# Mutating a nanobody against a bacterial DUF5615 protein

The target is a bacterial DUF5615 domain-containing protein, or possibly one domain of it: MKLLFDQNLSFRLVKALQVEYPDSQHVRDVGLGEASDEAVWRYAAEHGYTVVTKDADFHQRSFLFGAPPKVVWLRCGNASTQVIETLLHRHYKDLLQFSANEEGSFLVIE

The starting binder is a 112-residue nanobody: EVQLVESGGGLVQAGGSLRLSCVASGIIEEDDILAWYRQPPGNERDWVATIDIEGTSYADSVKGRFTVSRDNAKNTLYLQMNSLEPEDTATYYCWDADRRIWGQGTLVTVSS

Predicted structure:
Amino acid sequence: MKLLFDQNLSFRLVKALQVEYPDSQHVRDVGLGEASDEAVWRYAAEHGYTVVTKDADFHQRSFLFGAPPKVVWLRCGNASTQVIETLLHRHYKDLLQFSANEEGSFLVIE
Amino acid sequence: EVQLVESGGGLVQAGGSLRLSCVASGIIEEDDILAWYRQPPGNERDWVATIDIEGTSYADSVKGRFTVSRDNAKNTLYLQMNSLEPEDTATYYCWDADRRIWGQGTLVTVSS
């Protein structure tokens, strides 16, 4: 499964998590660092990314429009990159199950 | 080409301690992302700890017992393992995320 980290998450997560989540990208690295949420949404749907975000707006979009793309919403407040990295390591099996689930459109982790 | 060589594994009694080393044959930069993974017998390779310029992070199963550190002058990554449990039995690997290379592994066996 490949993740697309939004602009509010550190780009260092791509390297830190590449064993578990290969081929993941940050919006900055695909030319979307200042793009609208709509542009990020469309890109993720077209290229098979799961969006990872702290922003409730992507969760709301997922509720209204469904997958694709799938969305992972991090409810972690102002957590450090280390905490976010740990959350994504901890929930790796949950994300694998979520990716395989044809009916799931969003997942909340905290 | 840079290579990683782990050492310090062995047989230890439960409650004991070991310190693993991972020596790089090249220069480790301050902003490199380095990690320890472990593979228990017959199981998948699991994340243990990460160290980078912003700090350290740990798997829940080792938090408070294991400490990752590095000595850039020696191009060496360390894993101090305290209060070892039989569930810590695994082959331990270091990982350089920037160069995308693994070490060869060092076996840790914790007996009860």

The site is helical and draws on two stretches of the target. One contributes R12, K15, A16, Q18, V19 and E20, and the other Q82, E85, T86, H89 and R90. Numbering is sequential along each chain, not by an antibody scheme.

Each step mutates the nanobody and compares it with the baseline, the best design so far. All structures and outcomes here are computed, and none has been checked by experiment.

## Step 1: T50F

The binder's T50, in CDR2, lies against the target's E85 and hydrogen-bonds to it. With phenylalanine in its place, the design is a much poorer predicted binder.

The ring reaches target Q82, E85 and H89, but the hydrogen bond is gone, and binder D52 ends up near the like-charged E85. A bulky group with no hydroxyl probably suits this polar spot badly.

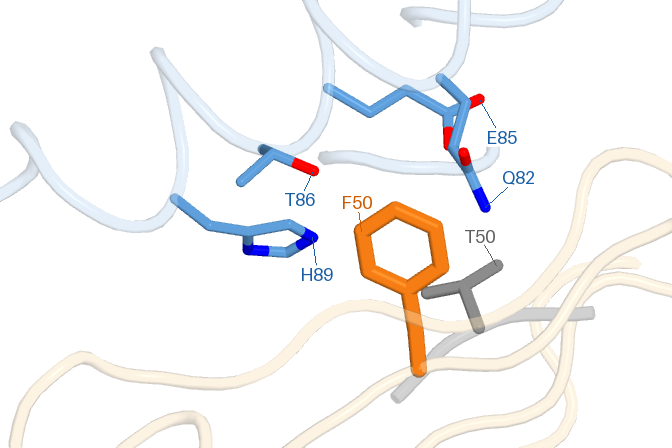
T50F beside Q82, E85, T86 and H89, with the old side chain gray, the new one orange and target residues blue. Each close-up shows one of several predicted models, with close polar atoms joined by dashes; the text goes by what most predictions agree on, which may be fewer bonds.

## Step 2: D98N

In CDR3, D98 forms a salt bridge with the target's K15. Asparagine keeps the shape and drops the charge, and the change is predicted to be strongly deleterious.

The variant cannot be placed reliably on the target. Losing the charge may contribute, but without a trustworthy structure the cause stays open.

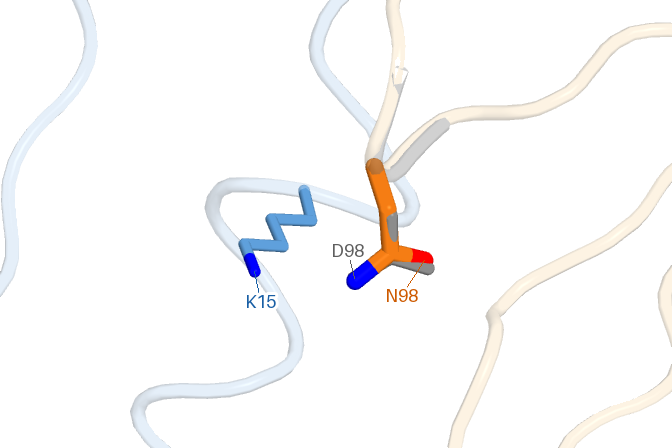
D98N near target K15, with the variant laid onto the earlier design's pose.

## Step 3: W95S

W95, also in CDR3, rests on the target's Q18 and V19. Swapping it for serine gives a far poorer predicted binder.

Again no dependable binding arrangement emerges. The broad tryptophan ring likely covers the hydrophobic V19 in a way that a smaller side chain cannot.

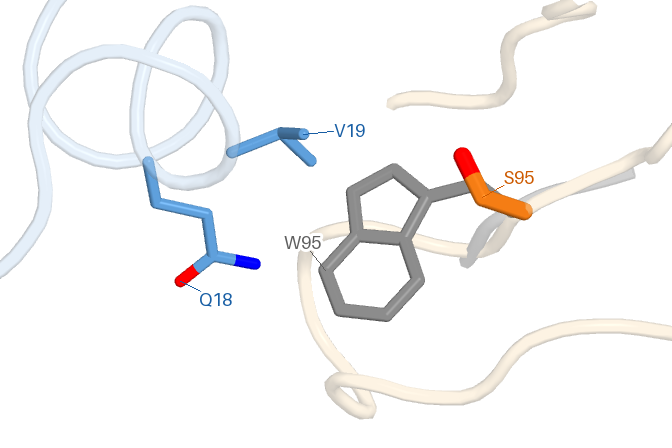
W95S with target residues Q18 and V19.

## Step 4: S57A

S57 in CDR2 touches the target's Q82 and hydrogen-bonds to E85. Removing its hydroxyl is predicted to be beneficial, and S57A enters the baseline.

Alanine keeps the Q82 contact, while the binder's K63 no longer sits close to the positive R90 of the target. That relief may help. The lost hydrogen bond may also have been worth little, since polar groups must give up water to pair.

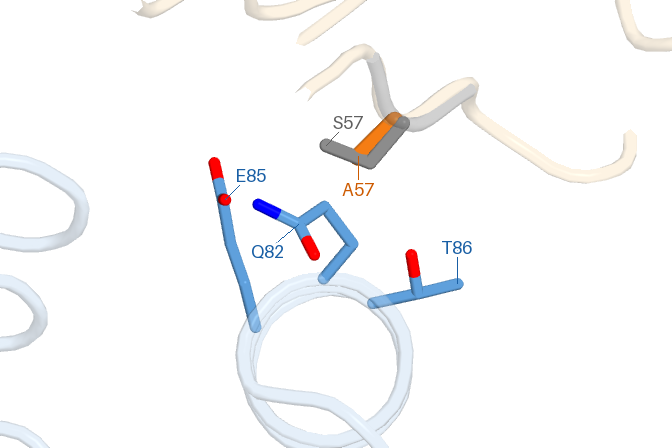
S57A alongside target Q82, E85 and T86.

## Step 5: D52N and E54S

Two CDR2 acids change together: D52 makes a salt bridge with the target's R12, and E54 leans on the same arginine. The double mutant is a much poorer predicted binder.

Its position on the target is uncertain. Stripping negative charge from around R12 is a plausible cause, though this step cannot divide the blame between the mutations.

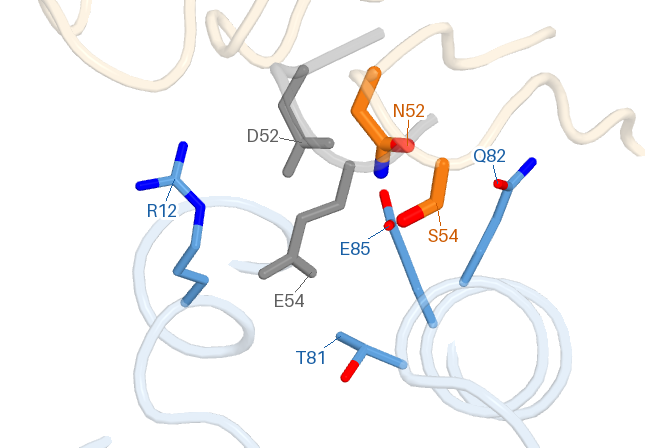
D52N and E54S near target R12, T81, Q82 and E85.

## Step 6: R100N

The binder's R100, in CDR3, lies along the target's Q18 and hydrogen-bonds to it. Asparagine here makes a better predicted binder, so R100N is carried forward.

N100 only grazes Q18. Binder W95 now also reaches target A16, while binder I33 loses touch with K15. Perhaps removing a long, positive side chain lets CDR3 settle more comfortably against this lysine-bearing helix.

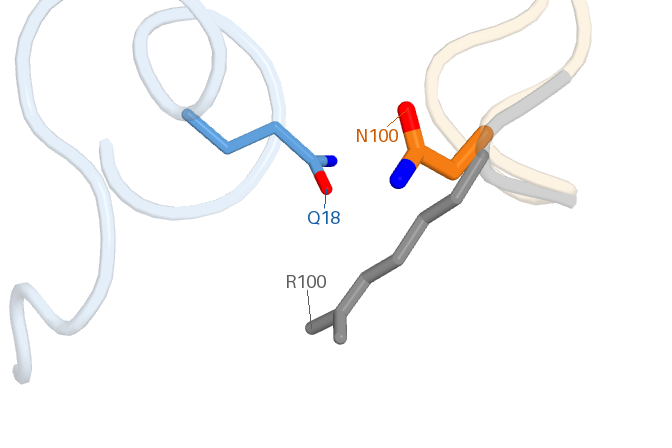
R100N next to target Q18.

## Step 7: T56H and W95M

T56 in CDR2 only brushes the target's Q82, while W95 now covers A16, Q18 and V19. Together, histidine and methionine at these positions are predicted to be deleterious.

H56 stays as peripheral as the threonine. M95 retains just a faint contact with V19, and the salt bridge from binder D98 to target K15 disappears. Given step 3, the missing ring is the likelier cause, although T56H is not tested alone.

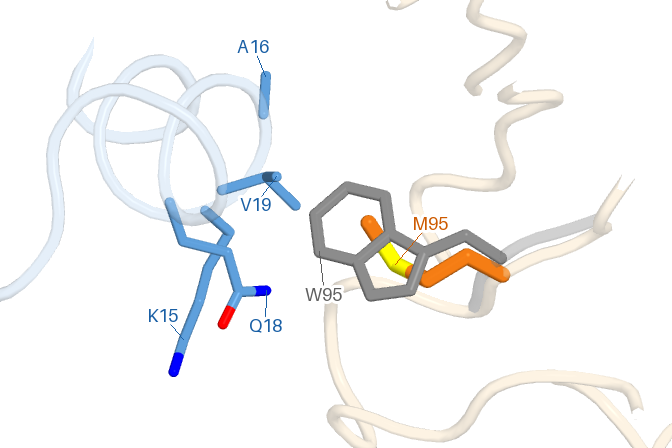
W95M with target K15, A16, Q18 and V19.

## Step 8: E54D and T56N

Both CDR2 residues sit at the rim, with E54 skimming the target's R12, T81 and Q82, and T56 skimming Q82. The pair is predicted to be beneficial, and both mutations join the baseline.

D54 stays in light contact with R12 and Q82, and N56 with Q82. These contacts do not explain the gain, and neither mutation can be credited separately.

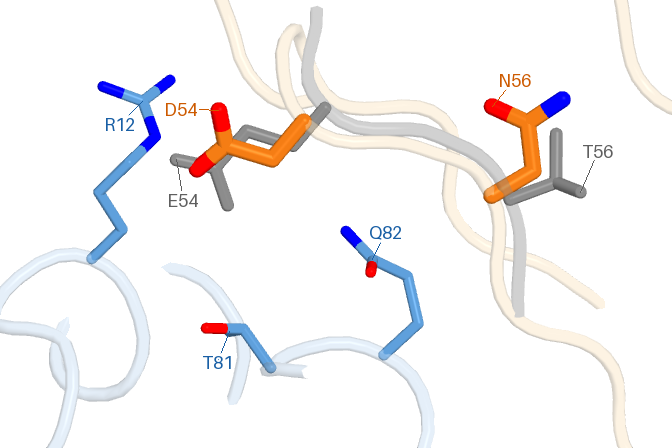
E54D and T56N beside target R12, T81 and Q82.

## Step 9: D98S

D98 is still paired with the target's K15, and this time it becomes serine. The mutation is predicted to be roughly neutral, and the baseline keeps D98.

S98 hardly reaches K15 and binder A97 also loses that contact, while binder N100 settles against Q18. The salt bridge therefore looks dispensable here, so charge alone is a poor explanation for step 2. The replacement may matter, or the mutations adopted since.

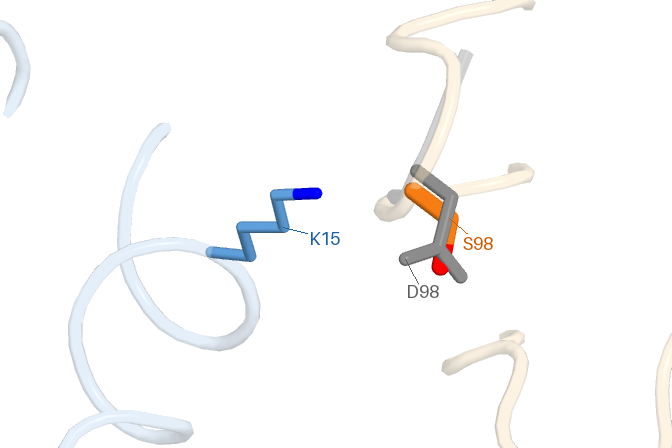
D98S near target K15.

## Step 10: I33E

I33 in CDR1 nestles against the target's R12 and A16. Putting glutamate there yields a far poorer predicted binder.

E33 still touches A16 but lies near the target's negative E85, and the nanobody shifts. Binder D31 loses its backbone hydrogen bond to R12, and binder T50 lets go of E85. Despite the nearby arginine, this spot seems to call for a hydrophobic group, with repulsion probably adding to the cost.

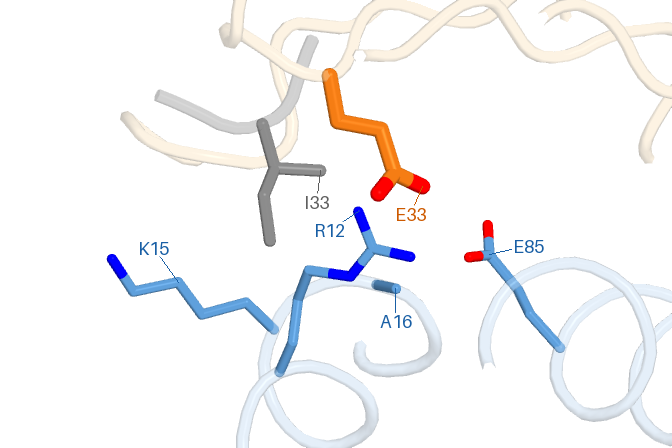
I33E among target R12, K15, A16 and E85.

## Step 11: D54Y and A57G

D54 lightly touches the target's R12 and Q82, and A57 sits against Q82. Enlarging one to tyrosine and trimming the other to glycine is predicted to be strongly deleterious.

Y54 lies against R12, while G57 makes only glancing contact with Q82 and T86. Binder N56 gains a backbone hydrogen bond to Q82, but like charges draw together: binder D52 with target E85, and binder K63 with target R90. These repulsions may outweigh the gains, and either mutation could be responsible.

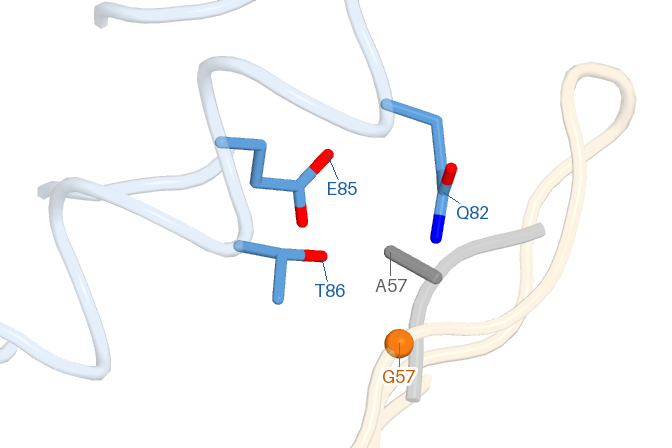
A57G with target Q82, E85 and T86.

## Step 12: D52A

This step changes D52, the salt-bridge partner of the target's R12, on its own. The alanine variant is a poorer predicted binder.

A52 scarcely reaches the arginine and the other contacts hold, which suggests that the charge pair itself is useful. The penalty is milder than in step 5, where position 54 changed too.

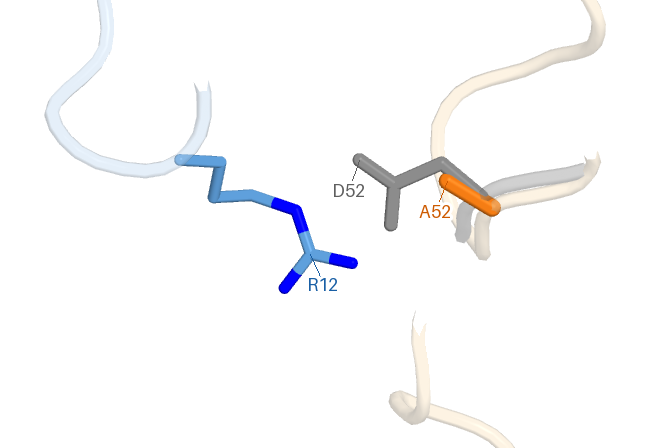
D52A beside target R12.

## Step 13: A97I

A97 in CDR3 tucks against the target's K15 and makes a backbone hydrogen bond with Q18. Isoleucine at this position is predicted to be highly deleterious.

The model finds no convincing way to seat the variant. A backbone bond requires a close approach, which a larger, branched side chain may obstruct.

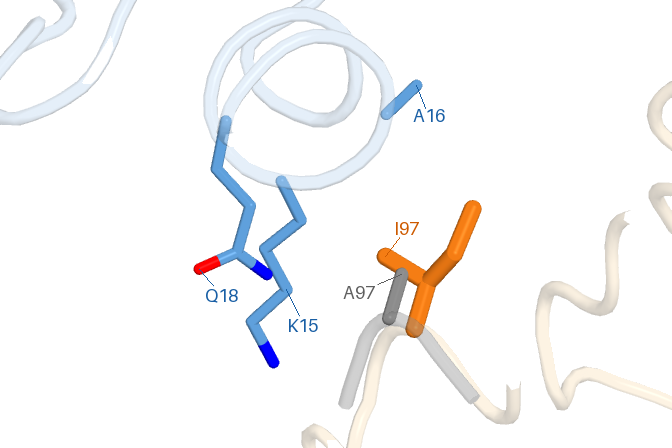
A97I with target K15, A16 and Q18.

## Step 14: I33S

I33, still against the target's R12 and A16, now becomes a small, uncharged serine. The result is a much poorer predicted binder.

S33 has no lasting contact with the target. R12 loses both its backbone hydrogen bond with binder D31 and its salt bridge with D52, which now lies near target E85. Binder D54 and G55 pick up contacts with Q82, apparently without compensating. Since both polar replacements fare badly, the isoleucine's nonpolar bulk likely holds its neighbors in register.

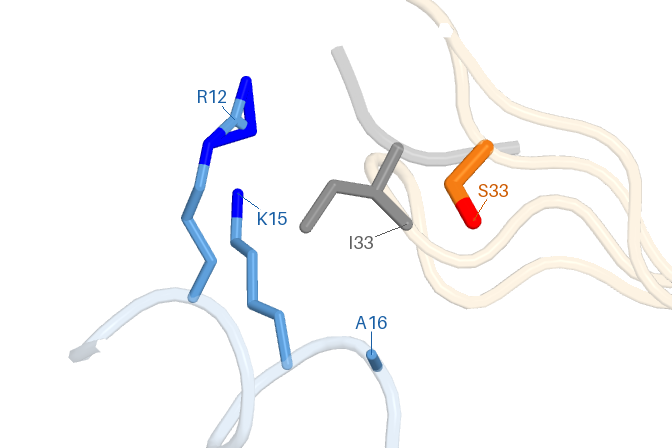
I33S near target R12, K15 and A16.

## Step 15: T50R and Y58T

T50 hydrogen-bonds to the target's E85 and rests against it, while Y58, also in CDR2, just brushes T86. The combination of arginine and threonine is predicted to be strongly deleterious.

R50 forms a salt bridge with E85, and T58 remains marginal to T86, so the contacts offer no clear reason for the drop. Arginine may be too large, as phenylalanine seemed to be, or the tyrosine may be missed.

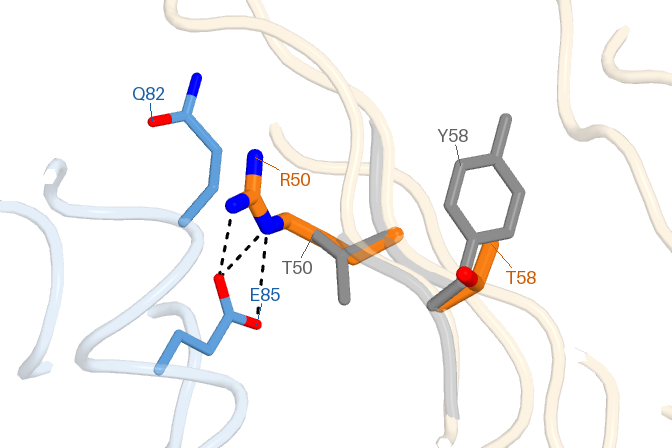
T50R and Y58T, with target Q82 and E85.

## Step 16: Y58G

Y58, with its light touch on the target's T86, now loses its side chain entirely. This variant is a far poorer predicted binder.

G58 is still only just in contact with T86, and binder D52 gains a hydrogen bond to Q82, neither of which explains the loss. Tyrosine may support the nanobody's own structure, or glycine may loosen CDR2. The result also cautions against blaming step 15 on arginine alone.

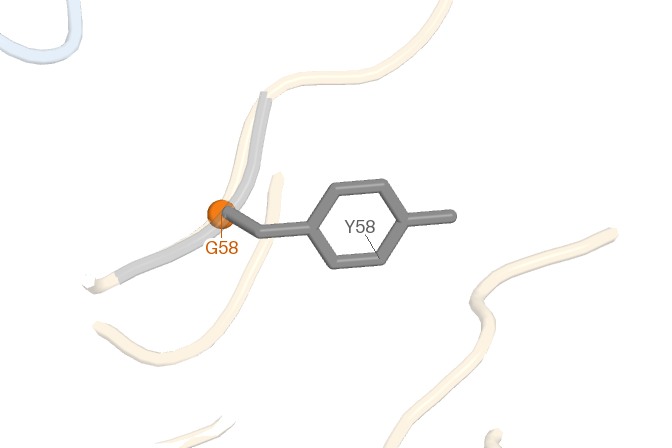
Y58G, with no target residue close enough to be drawn.

## Step 17: E29D

E29 in CDR1 makes no persistent contact with the target. Shortening it to aspartate leaves predicted binding about the same, and the baseline is unchanged.

D29 also stays clear of the target, which probably explains why the swap matters so little.

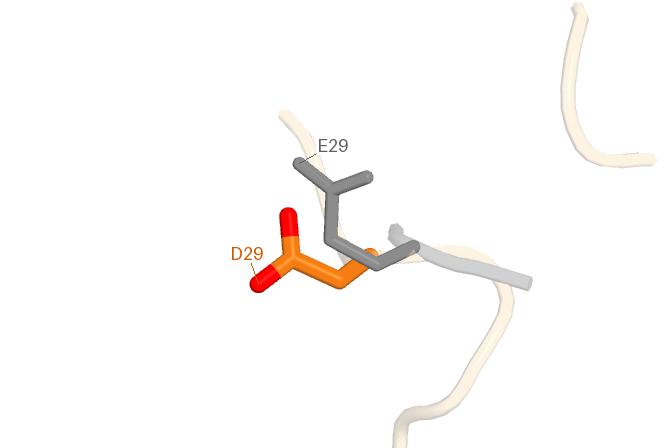
E29D, with no target residue near enough to be shown.

## What this target wants

The best design is the baseline from step 8, carrying E54D, T56N, S57A and R100N. It is a far better predicted binder than the start, with a confidently modelled interface.

Its sequence is: EVQLVESGGGLVQAGGSLRLSCVASGIIEEDDILAWYRQPPGNERDWVATIDIDGNAYADSVKGRFTVSRDNAKNTLYLQMNSLEPEDTATYYCWDADRNIWGQGTLVTVSS

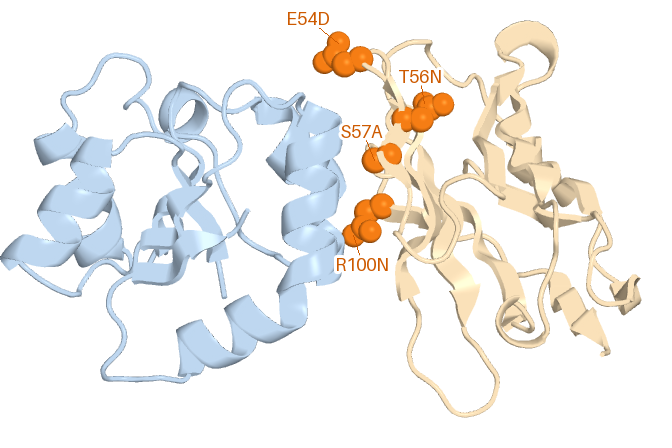
The final complex, with the target pale blue, the binder pale orange and side chains that differ from the start as orange spheres.

The predictions favor hydrophobic cover for the target's first helical stretch: isoleucine at binder position 33 against R12 and A16, and tryptophan at 95 over A16, Q18 and V19. They also favor a small residue at 97 near K15 and Q18, an acid at 52 for R12, and a compact hydroxyl at 50 for E85. Y58 is worth keeping despite its slight contact. Position 98 accepts aspartate or serine, though asparagine fares badly in the starting design.

The binder's framework contributes too, with Y37 on target V19 and E20, W102 on V19, W47 on T86 and H89, and D60 paired with R90. These positions are never mutated, so their importance is untested.

The predicted gains come from modest side chains around that core: alanine at 57, asparagine at 100, and aspartate at 54 together with asparagine at 56. The predictions argue against polar residues at 33, smaller ones at 95, bulk at 50 or 97, and changes that bring binder acids close to the target's E85.